Designing an antibody Fv against a gamma-glutamylcyclotransferase AIG2-like domain-containing protein

The target, a gamma-glutamylcyclotransferase AIG2-like domain-containing protein from Dehalococcoidales, possibly one domain of it: MLYFAYGQTLSRKQMKEICPDAAPKQSAALANYKLVFLGYSRKWHGALASIKPSRGDRAKGGLYEISESGLRKLDAHEEFPANSERIKVNVHDDDGNMLEAFTHTRRRSDDEGKPSAEYLAVIQQAYHEWGLI

The starting Fv, with each chain numbered sequentially: VH: QVQLVQSGAEVKKPGASVKVSCKAFGYNFKFSYIHWVRQAPGQGLEWVGWIDTYDGKTNYAQKFQGRVTMTRDTSISTAYMELSRLRSDDTAVYYCARRGLLLPGLDIWGQGTMVTVSS VL: DIQMTQSPSSVSASVGDRVTIACRASESISNELNWYQQRPGKAPQLLIYAADSLQSGVPSRFSGSGSGTDFTLTINSLQPEDFATYYCQQDYNSPLTFGGGTKLEIK

Predicted complex (target, then binder):
């Protein structure tokens, strides 16, 4: 099954620690969503990446192939169902192919906040790894 | 230093087209979005649209659909906005502005390009 | 489309005064509001992003507050260089929309 990563799990190093059997595939984008930062993480000392519906925007990320066991590890990492939602989305790769993938979002009731510089640096480096920049 | 440098002022007749350029310096041009915002004389700011400089995807305000085309050339770190079927109420200063991929806000602006449409 | 309403449309104040500018969105935009300063004849410059986050290089006398529909830009201890027009702008949804502007005049 495919998993769309856009935040911490976009980092191959971070994803390997969370879901060791995840296999990176290709970059992708989710139309009509945007990147936001919600809630607070004690580990990162700031808000965490999420996405929300946003007409005319795109959230960029990468696709991993994962197992059902991998999805459960990602559920645990994302604190699903207590603090996150798991959704199916249709993403487009660079060739325009539409692919169905799972992803997680923070609960919409979480307040928007500031991500830490350290957390942003991880995501920015992941963008480089995936050619999103 | 990080900056956006736009092409010079243009005078056009109604019905013509104009193409404004916006060259980026001091940062990775593929790292951000380029927005276009216009300001008619004595008026406020109006969003025209954006281009994702990474893949060339665009998003236009409905008012400009069918008349605006935004493009980029990553080899020379330059974005373009072309507006066709010009009319007198398109007279404005046209700005390009950068938004990074992670943080909101238009943090770097070009100097503006005056486009005058007169008969 | 999300309408952004600024008030007042203009304000006169003296150097050293505290000035407050209001911005109201026609629907909730969470904290997704930015503030810009435009000096006469110049391009706008970002002051505040995400309602209350100060852009790098912006003096600490500028601050932003609010969430949902009601937002405020505050300038403490007004300086002569603060003579400008101020715009709020939402980036919650496309199309991005700006307030009508508030012209700040120095007495």
């Amino acid at each position: 099954m495919l998993y769309f990563a856009y935040g911490q799990t976009l980092s191959r190093k971070q994803m390997k620690e969370i879901c060791p059997d995840a296999a990176p595939k290709q970059s992708a984008a989710l139309a009509n969503y945007k990147l936001v930062f919600l809630g607070y993480s004690r580990k990162w000392h700031g808000a965490l990446a999420s996405i929300k519906p946003s007409r005319g925007d795109r959230a960029k990320g990468g696709l991993y192939e994962i197992s059902e066991s991998g999805l459960r590890k990602l559920d645990a990492h994302e604190e699903f169902p207590a603090n996150s939602e798991r959704i199916k989305v249709n993403v487009h790769d660079d060739d325009g192919n539409m692919l169905e993938a799972f992803t997680h979002t923070r609960r919409r009731s979480d307040d928007e906040g500031k991500p830490s510089a350290e957390y942003l640096a991880v995501i920015q480096q992941a963008y480089h790894e995936w050619g999103l920049i | 230093q990080v900056q956006l440098v736009q092409s010079g002022a243009e005078v056009k007749k109604p019905g013509a087209s104009v193409k404004v350029s916006c060259k980026a310096f001091g940062y990775n041009f593929k790292f951000s979005y380029i927005h276009w915002v216009r300001q008619a004389p004595g008026q406020g700011l109006e969003w025209v649209g954006w281009i994702d400089t990474y893949d060339g995807k665009t998003n236009y305000a409905q008012k400009f659909q069918g008349r605006v085309t935004m493009t980029r050339d990553t080899s020379i770190s330059t974005a373009y906005m072309e507006l066709s079927r010009l009319r007198s109420d398109d007279t404005a200063v046209y700005y390009c502005a950068r938004r990074g991929l992670l943080l909101p806000g238009l943090d770097i602006w070009g100097q503006g390009t005056m486009v005058t449409v007169s008969s | 489309d999300i309408q952004m309403t600024q008030s007042p449309s203009s304000v006169s104040a003296s150097v050293g005064d505290r000035v407050t500018i209001a911005c109201r969105a026609s629907e909730s935009i969470s904290n997704e509001l930015n503030w810009y300063q435009q000096r006469p004849g110049k391009a706008p410059q970002l002051l505040i992003y995400a309602a209350d986050s100060l852009q790098s290089g912006v003096p600490s006398r500028f601050s932003g507050s609010g969430s949902g529909t009601d937002f405020t830009l505050t300038i403490n201890s007004l300086q002569p260089e603060d003579f400008a027009t101020y715009y709020c702008q939402q980036d919650y949804n496309s199309p991005l929309t700006f307030g009508g502007g508030t012209k700040l005049e120095i007495k």

All structures and binding outcomes here are predictions, with no experimental measurements behind them.

1. In the first variant, light N31→H + light S53→E made the predicted binding far weaker than in the parent sequence, here the starting Fv. Light N31 in CDR-L1 had rested against target E112, and light S53 in CDR-L2 against target K114. The variant could not be placed reliably on the target, so neither mutation could be singled out. Both were dropped.

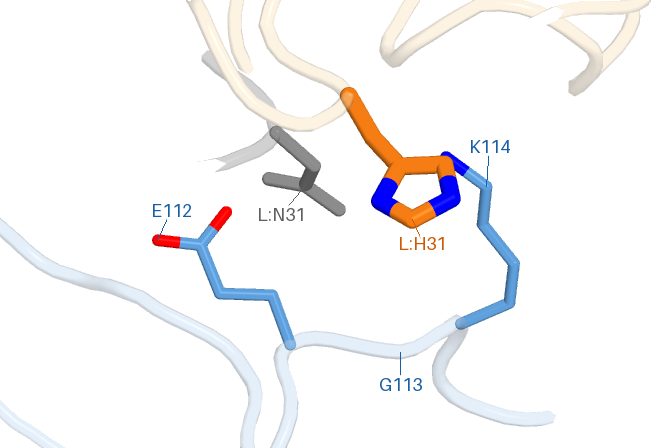
Light N31→H near target E112, G113 and K114, with the old side chain gray, the new one orange and target residues blue. These views use one predicted model apiece and draw its polar contacts as dashes; some don't hold up in repeat predictions, and the text doesn't count them.

2. With heavy Y54→F + heavy K57→F + light N93→T in place, computed binding was stronger than for the parent sequence. In CDR-H2, heavy K57 had held a positive charge beside target R58; phenylalanine kept the packing without the repulsion, a plausible source of the gain. Heavy F54 lost the tyrosine's hydrogen bond to the target G131 backbone and lay against target D94 instead. In CDR-L3, light T93 only grazed target R55, whose backbone the asparagine had bonded. All three mutations were carried forward.

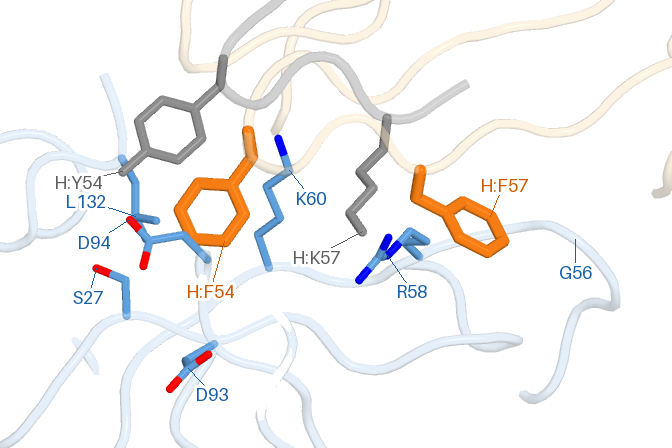
Heavy Y54→F + heavy K57→F, with target R58, D94 and L132.

3. The binder was altered by heavy F57→K + light E32→G, and its modelled grip loosened greatly. No dependable complex emerged. Lysine brought back the charge that had sat near target R58, while glycine removed the CDR-L1 carboxylate that had paired with target K34 and K52. Since the starting Fv had docked with heavy K57, the lysine alone seemed an incomplete explanation.

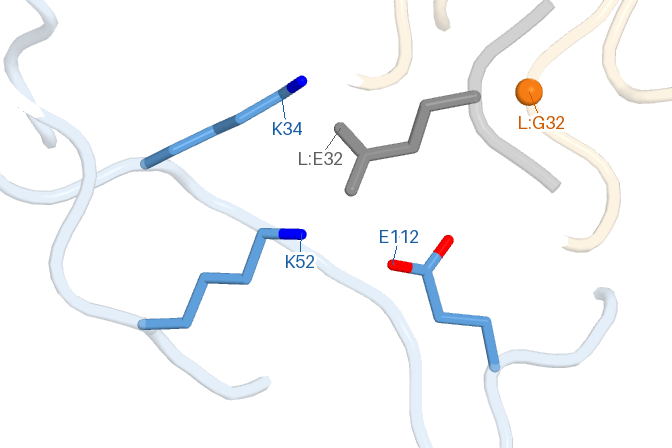
Light E32→G, with target K34, K52 and E112.

4. Adding heavy F57→K + light D52→S was expected to make binding much weaker. Light D52 in CDR-L2 had formed a salt bridge with target K114, which neutral serine could not replace. The binding mode was uncertain, but again an acid facing a target lysine was removed while a positive charge was added, probably a poor match for this basic surface.

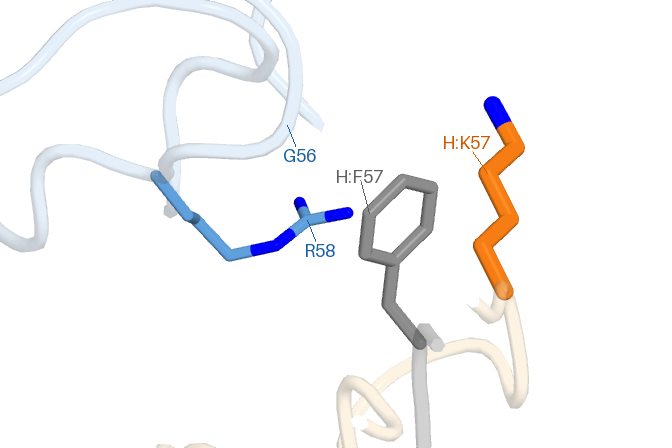
Heavy F57→K beside target G56 and R58.

5. Heavy F57→D + light D91→Y rendered the binder far less sticky in the prediction. Heavy F57 had lain against target R58, and light D91 in CDR-L3 had made a backbone hydrogen bond to target K34. An acid near arginine might have seemed attractive, but no trustworthy structure resulted. Lost aromatic packing and crowding by the tyrosine were both possible causes.

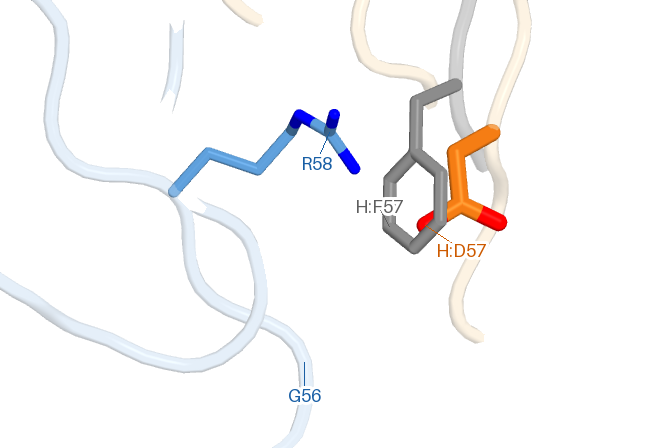
Heavy F57→D beside target G56 and R58.

6. With heavy D55→T + heavy L102→D + light Y92→F, predicted binding fell far below that of the parent sequence. Heavy L102 in CDR-H3 had nestled against the helical target residues I123, Q124 and Y127, where burying a carboxylate would probably be costly. Heavy D55 had paired with target R58, whereas light Y92 had made only marginal contact. Without a reliable complex, the contributions remained unresolved.

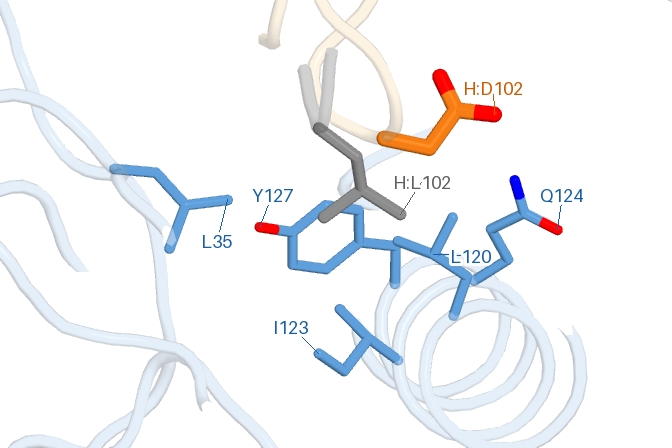
Heavy L102→D among target L120, I123, Q124 and Y127.

7. The binder received heavy D55→E + heavy L101→D + light S94→T, and its computed grip loosened. Heavy L101 had packed against target K60, Y127, L132 and I133. Aspartate retained the target I133 contact and paired with target K60, but heavy D52 lost its own bridge to that lysine, so nonpolar packing was apparently traded for little. Heavy E55 still bridged to target R58 and also reached target H92, while light position 94 stayed peripheral. The parent sequence remained variant 2.

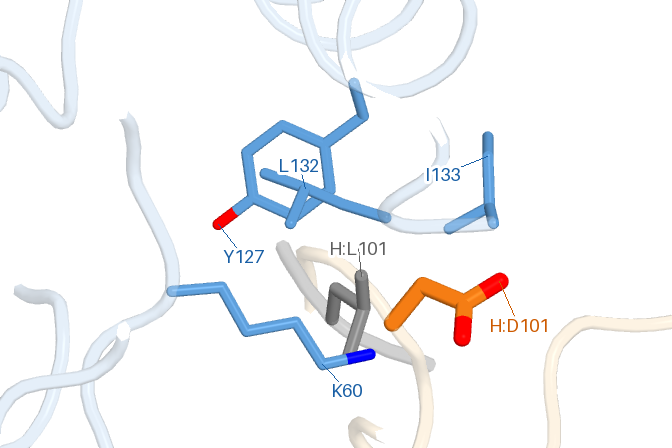
Heavy L101→D, with target K60, Y127, L132 and I133.

8. Adding heavy F54→R + heavy N59→Y was predicted to tighten binding. Where phenylalanine had merely leaned on target D94, arginine added a salt bridge to it and hydrogen bonds to target S27 and the target G131 backbone. Its long, charged side chain seemed well suited to this cluster of oxygen atoms. Heavy Y59 kept contact with target G56 but lost the hydrogen bond to its backbone. The two mutations entered the parent sequence together.

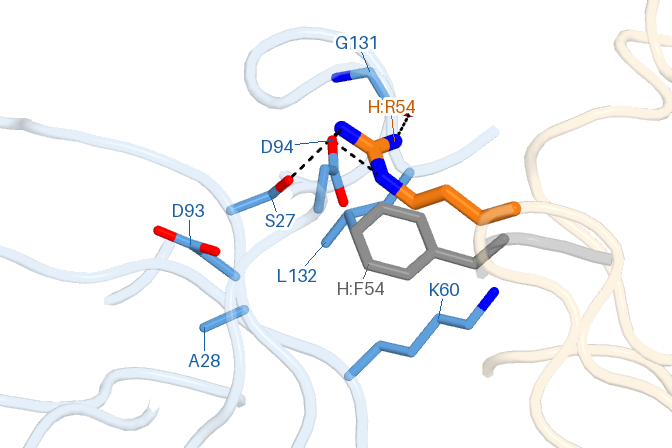
Heavy F54→R, with target S27, D94 and G131.

9. In this variant, heavy R54→F + light N31→S left the binder much less sticky, as modelled. Phenylalanine packed broadly against target S27 to A29 and H92 to D94, but could make none of the arginine's polar bonds. Light S31 kept only a faint contact with target E112. A new salt bridge from heavy K30 to target D94 did not compensate, and both mutations were discarded.

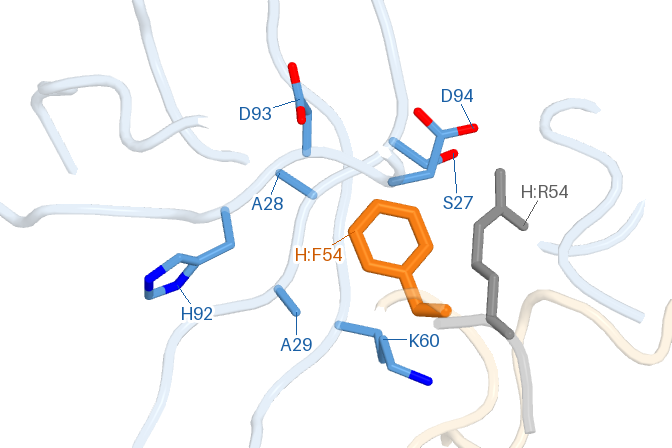
Heavy R54→F among target S27, A28, A29, H92, D93 and D94.

10. With light S53→I + light S94→G in place, predicted binding was stronger than for the parent sequence. Isoleucine packed against target K114, which serine had only brushed; the hydrocarbon stem of lysine can suit a nonpolar partner. Light S94 had hydrogen-bonded to the backbone of target R55, and glycine now held that residue through its own main chain, perhaps helped by greater conformational freedom. Both mutations were kept.

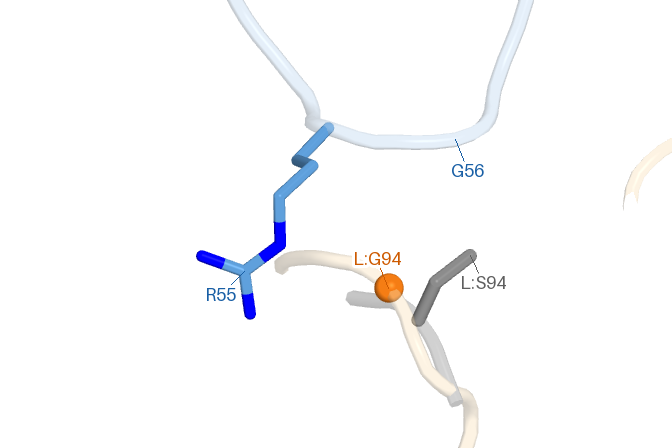
Light S94→G beside target R55 and G56.

11. The binder was changed by heavy F31→H + heavy P104→K, which sharply loosened its predicted hold. Heavy F31 in CDR-H1 had contacted target Q124, Y127 and I133. Histidine left the helical residues for target G131 to I133, forming hydrogen bonds to their backbone. In CDR-H3, lysine replaced a proline that had scarcely met the target. It bonded to the target L35 backbone but approached target K34, so repulsion and lost helix packing may have outweighed the new bonds.

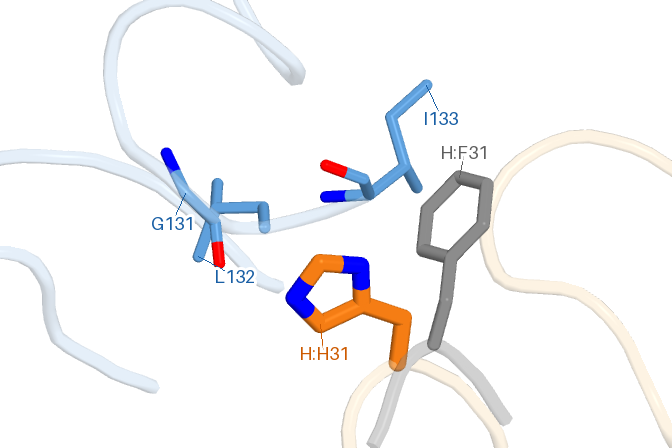
Heavy F31→H near target G131, L132 and I133, with the old binder laid onto the new pose.

12. Introducing heavy D52→G + heavy R99→Y + light P95→E was expected to weaken binding greatly. Heavy D52 had formed salt bridges with target R58 and K60, and heavy R99 with target D57, while light P95 had hardly touched target R55. No convincing arrangement was found, plausibly because both heavy mutations erased charges complementary to this stretch of the target.

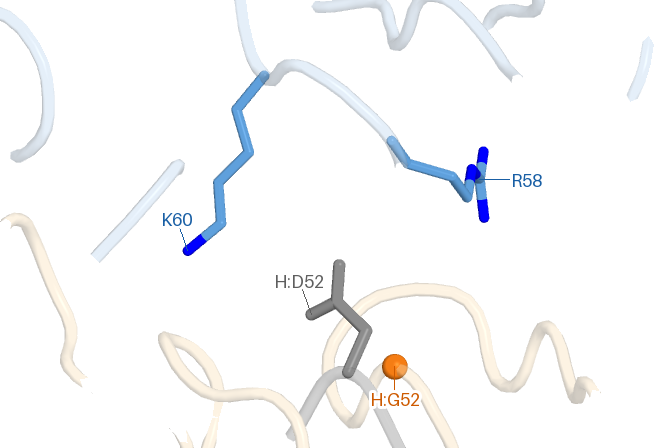
Heavy D52→G, with target R58 and K60.

13. Heavy Y33→Q + heavy R54→I + light P95→V made the modelled binder far less sticky. Heavy Y33 had packed against target R58 and bonded to its backbone, whereas glutamine found no lasting partner. Isoleucine gave up the arginine's polar network and only skimmed target K60. Light position 95 remained marginal, which suggested, without proving, that the heavy mutations mattered more.

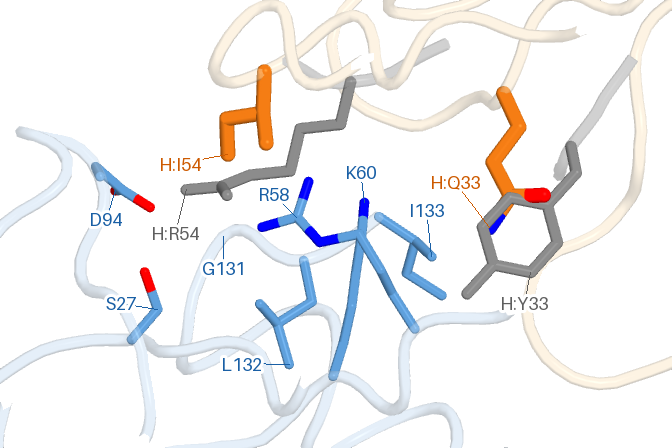
Heavy R54→I + heavy Y33→Q, with target S27, R58, K60, D94 and G131.

14. With heavy R54→Y + light D91→S, computed binding was much weaker than for the parent sequence. Tyrosine could not reproduce the salt bridge from heavy R54 to target D94, nor serine the one from light D91 to target K34. Losing charge pairs on both chains was a reasonable explanation, although the variant's placement was too uncertain to confirm it.

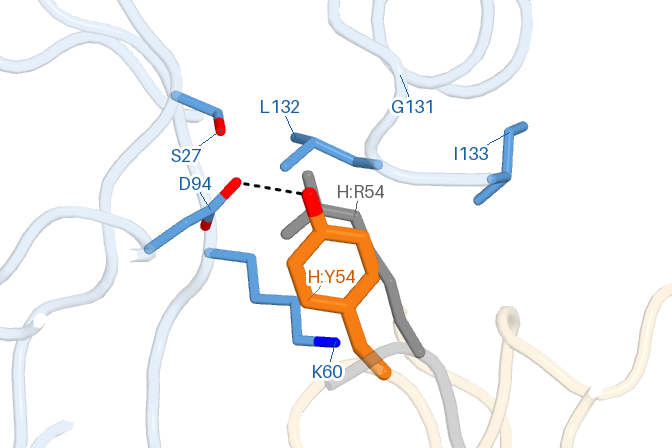
Heavy R54→Y near target S27, D94 and G131.

15. The binder was altered by heavy D55→Y + light T93→W, and its predicted grip slackened greatly. Heavy D55 had bridged to target R58, despite lying near the like charge of target D94, and light T93 had bonded to the target R55 backbone. Bulky rings may have disrupted these polar contacts, but no credible complex was available to show how.

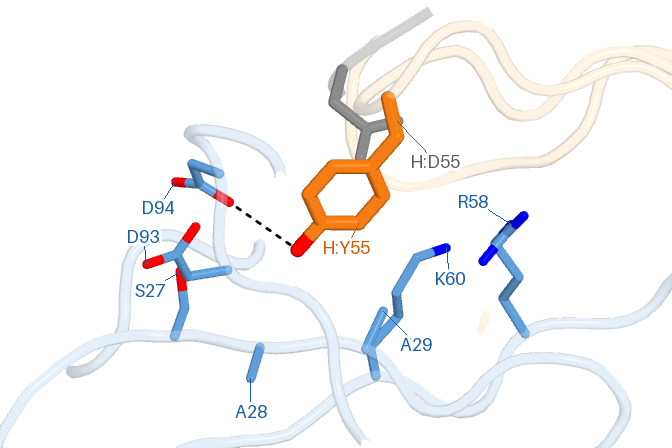
Heavy D55→Y, with target R58, K60 and D94.

16. Adding heavy F31→L + light E32→D + light P95→N was predicted to make binding far weaker. Leucine kept contact with target I133 but lost target Q124 and Y127. The shorter light D32 preserved the bridges to target K34 and K52, yet stopped packing against target E112 while staying near its charge. Light N95 remained marginal. Elsewhere, heavy W50 lost its hold on target G56 to R58, so conservative changes may have had distant effects.

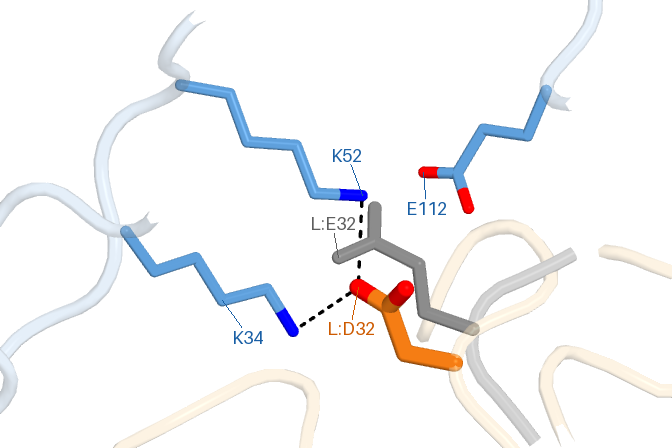
Light E32→D, with target K34, K52 and E112.

17. In this variant, heavy Y59→T + light T93→W lowered the predicted affinity. Threonine stayed against target G56 and added a hydrogen bond to its backbone. Tryptophan exchanged a hydrogen bond to the target R55 backbone for packing along target P53, S54 and R55. These contacts did not clearly explain the decline, and neither mutation was kept.

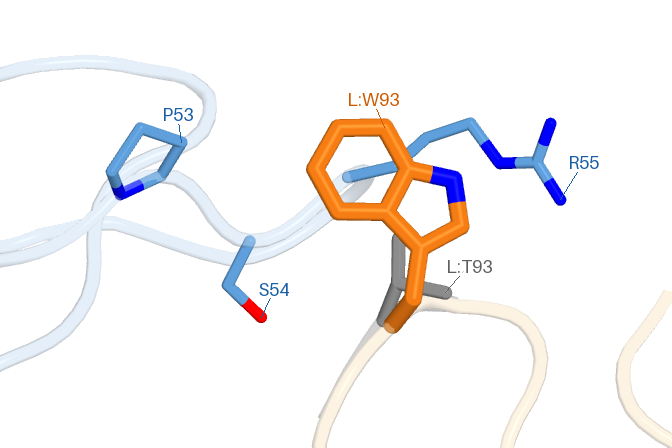
Light T93→W alongside target P53, S54 and R55.

The best design was variant 10, predicted to bind far more strongly than the starting Fv. Relative to the start, it carried heavy Y54→R + heavy K57→F + heavy N59→Y + light S53→I + light N93→T + light S94→G.

Its sequence: VH: QVQLVQSGAEVKKPGASVKVSCKAFGYNFKFSYIHWVRQAPGQGLEWVGWIDTRDGFTYYAQKFQGRVTMTRDTSISTAYMELSRLRSDDTAVYYCARRGLLLPGLDIWGQGTMVTVSS VL: DIQMTQSPSSVSASVGDRVTIACRASESISNELNWYQQRPGKAPQLLIYAADILQSGVPSRFSGSGSGTDFTLTINSLQPEDFATYYCQQDYTGPLTFGGGTKLEIK

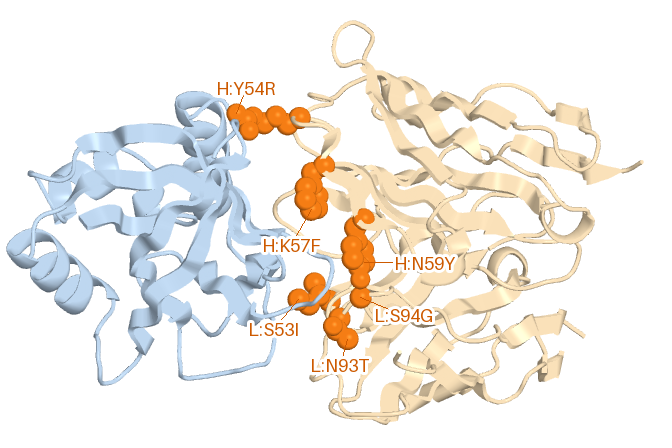
The whole final complex, with the target pale blue, the binder pale orange and side chains that differ from the start as orange spheres.

Because every variant combined mutations, the preferences at single positions remained inferences. Above all, the predictions favored complementary charges: acids at heavy 52 and 55 facing the target R58 and K60 patch, acids at light 32 and 91 facing the target K34 and K52 patch, and arginine at heavy 99 facing target D57. At heavy 54 they favored arginine, which reached target S27, D94 and G131; aromatic residues served in earlier parents, but every variant that replaced the arginine fared far worse.

Around those charges, the predictions favored nonpolar side chains at heavy 31, 101 and 102 against the helical surface near target Y127, aromatic rings at heavy 33 and 57 against target R58, and isoleucine at light 53 against target K114. Small residues at light 93 and 94 suited hydrogen bonding to target R55. The predictions disfavored variants that put acids in place of the CDR-H3 leucines, lysine beside target R58 or K34, or tryptophan at light 93, and those that stripped a salt-bridging side chain of its charge.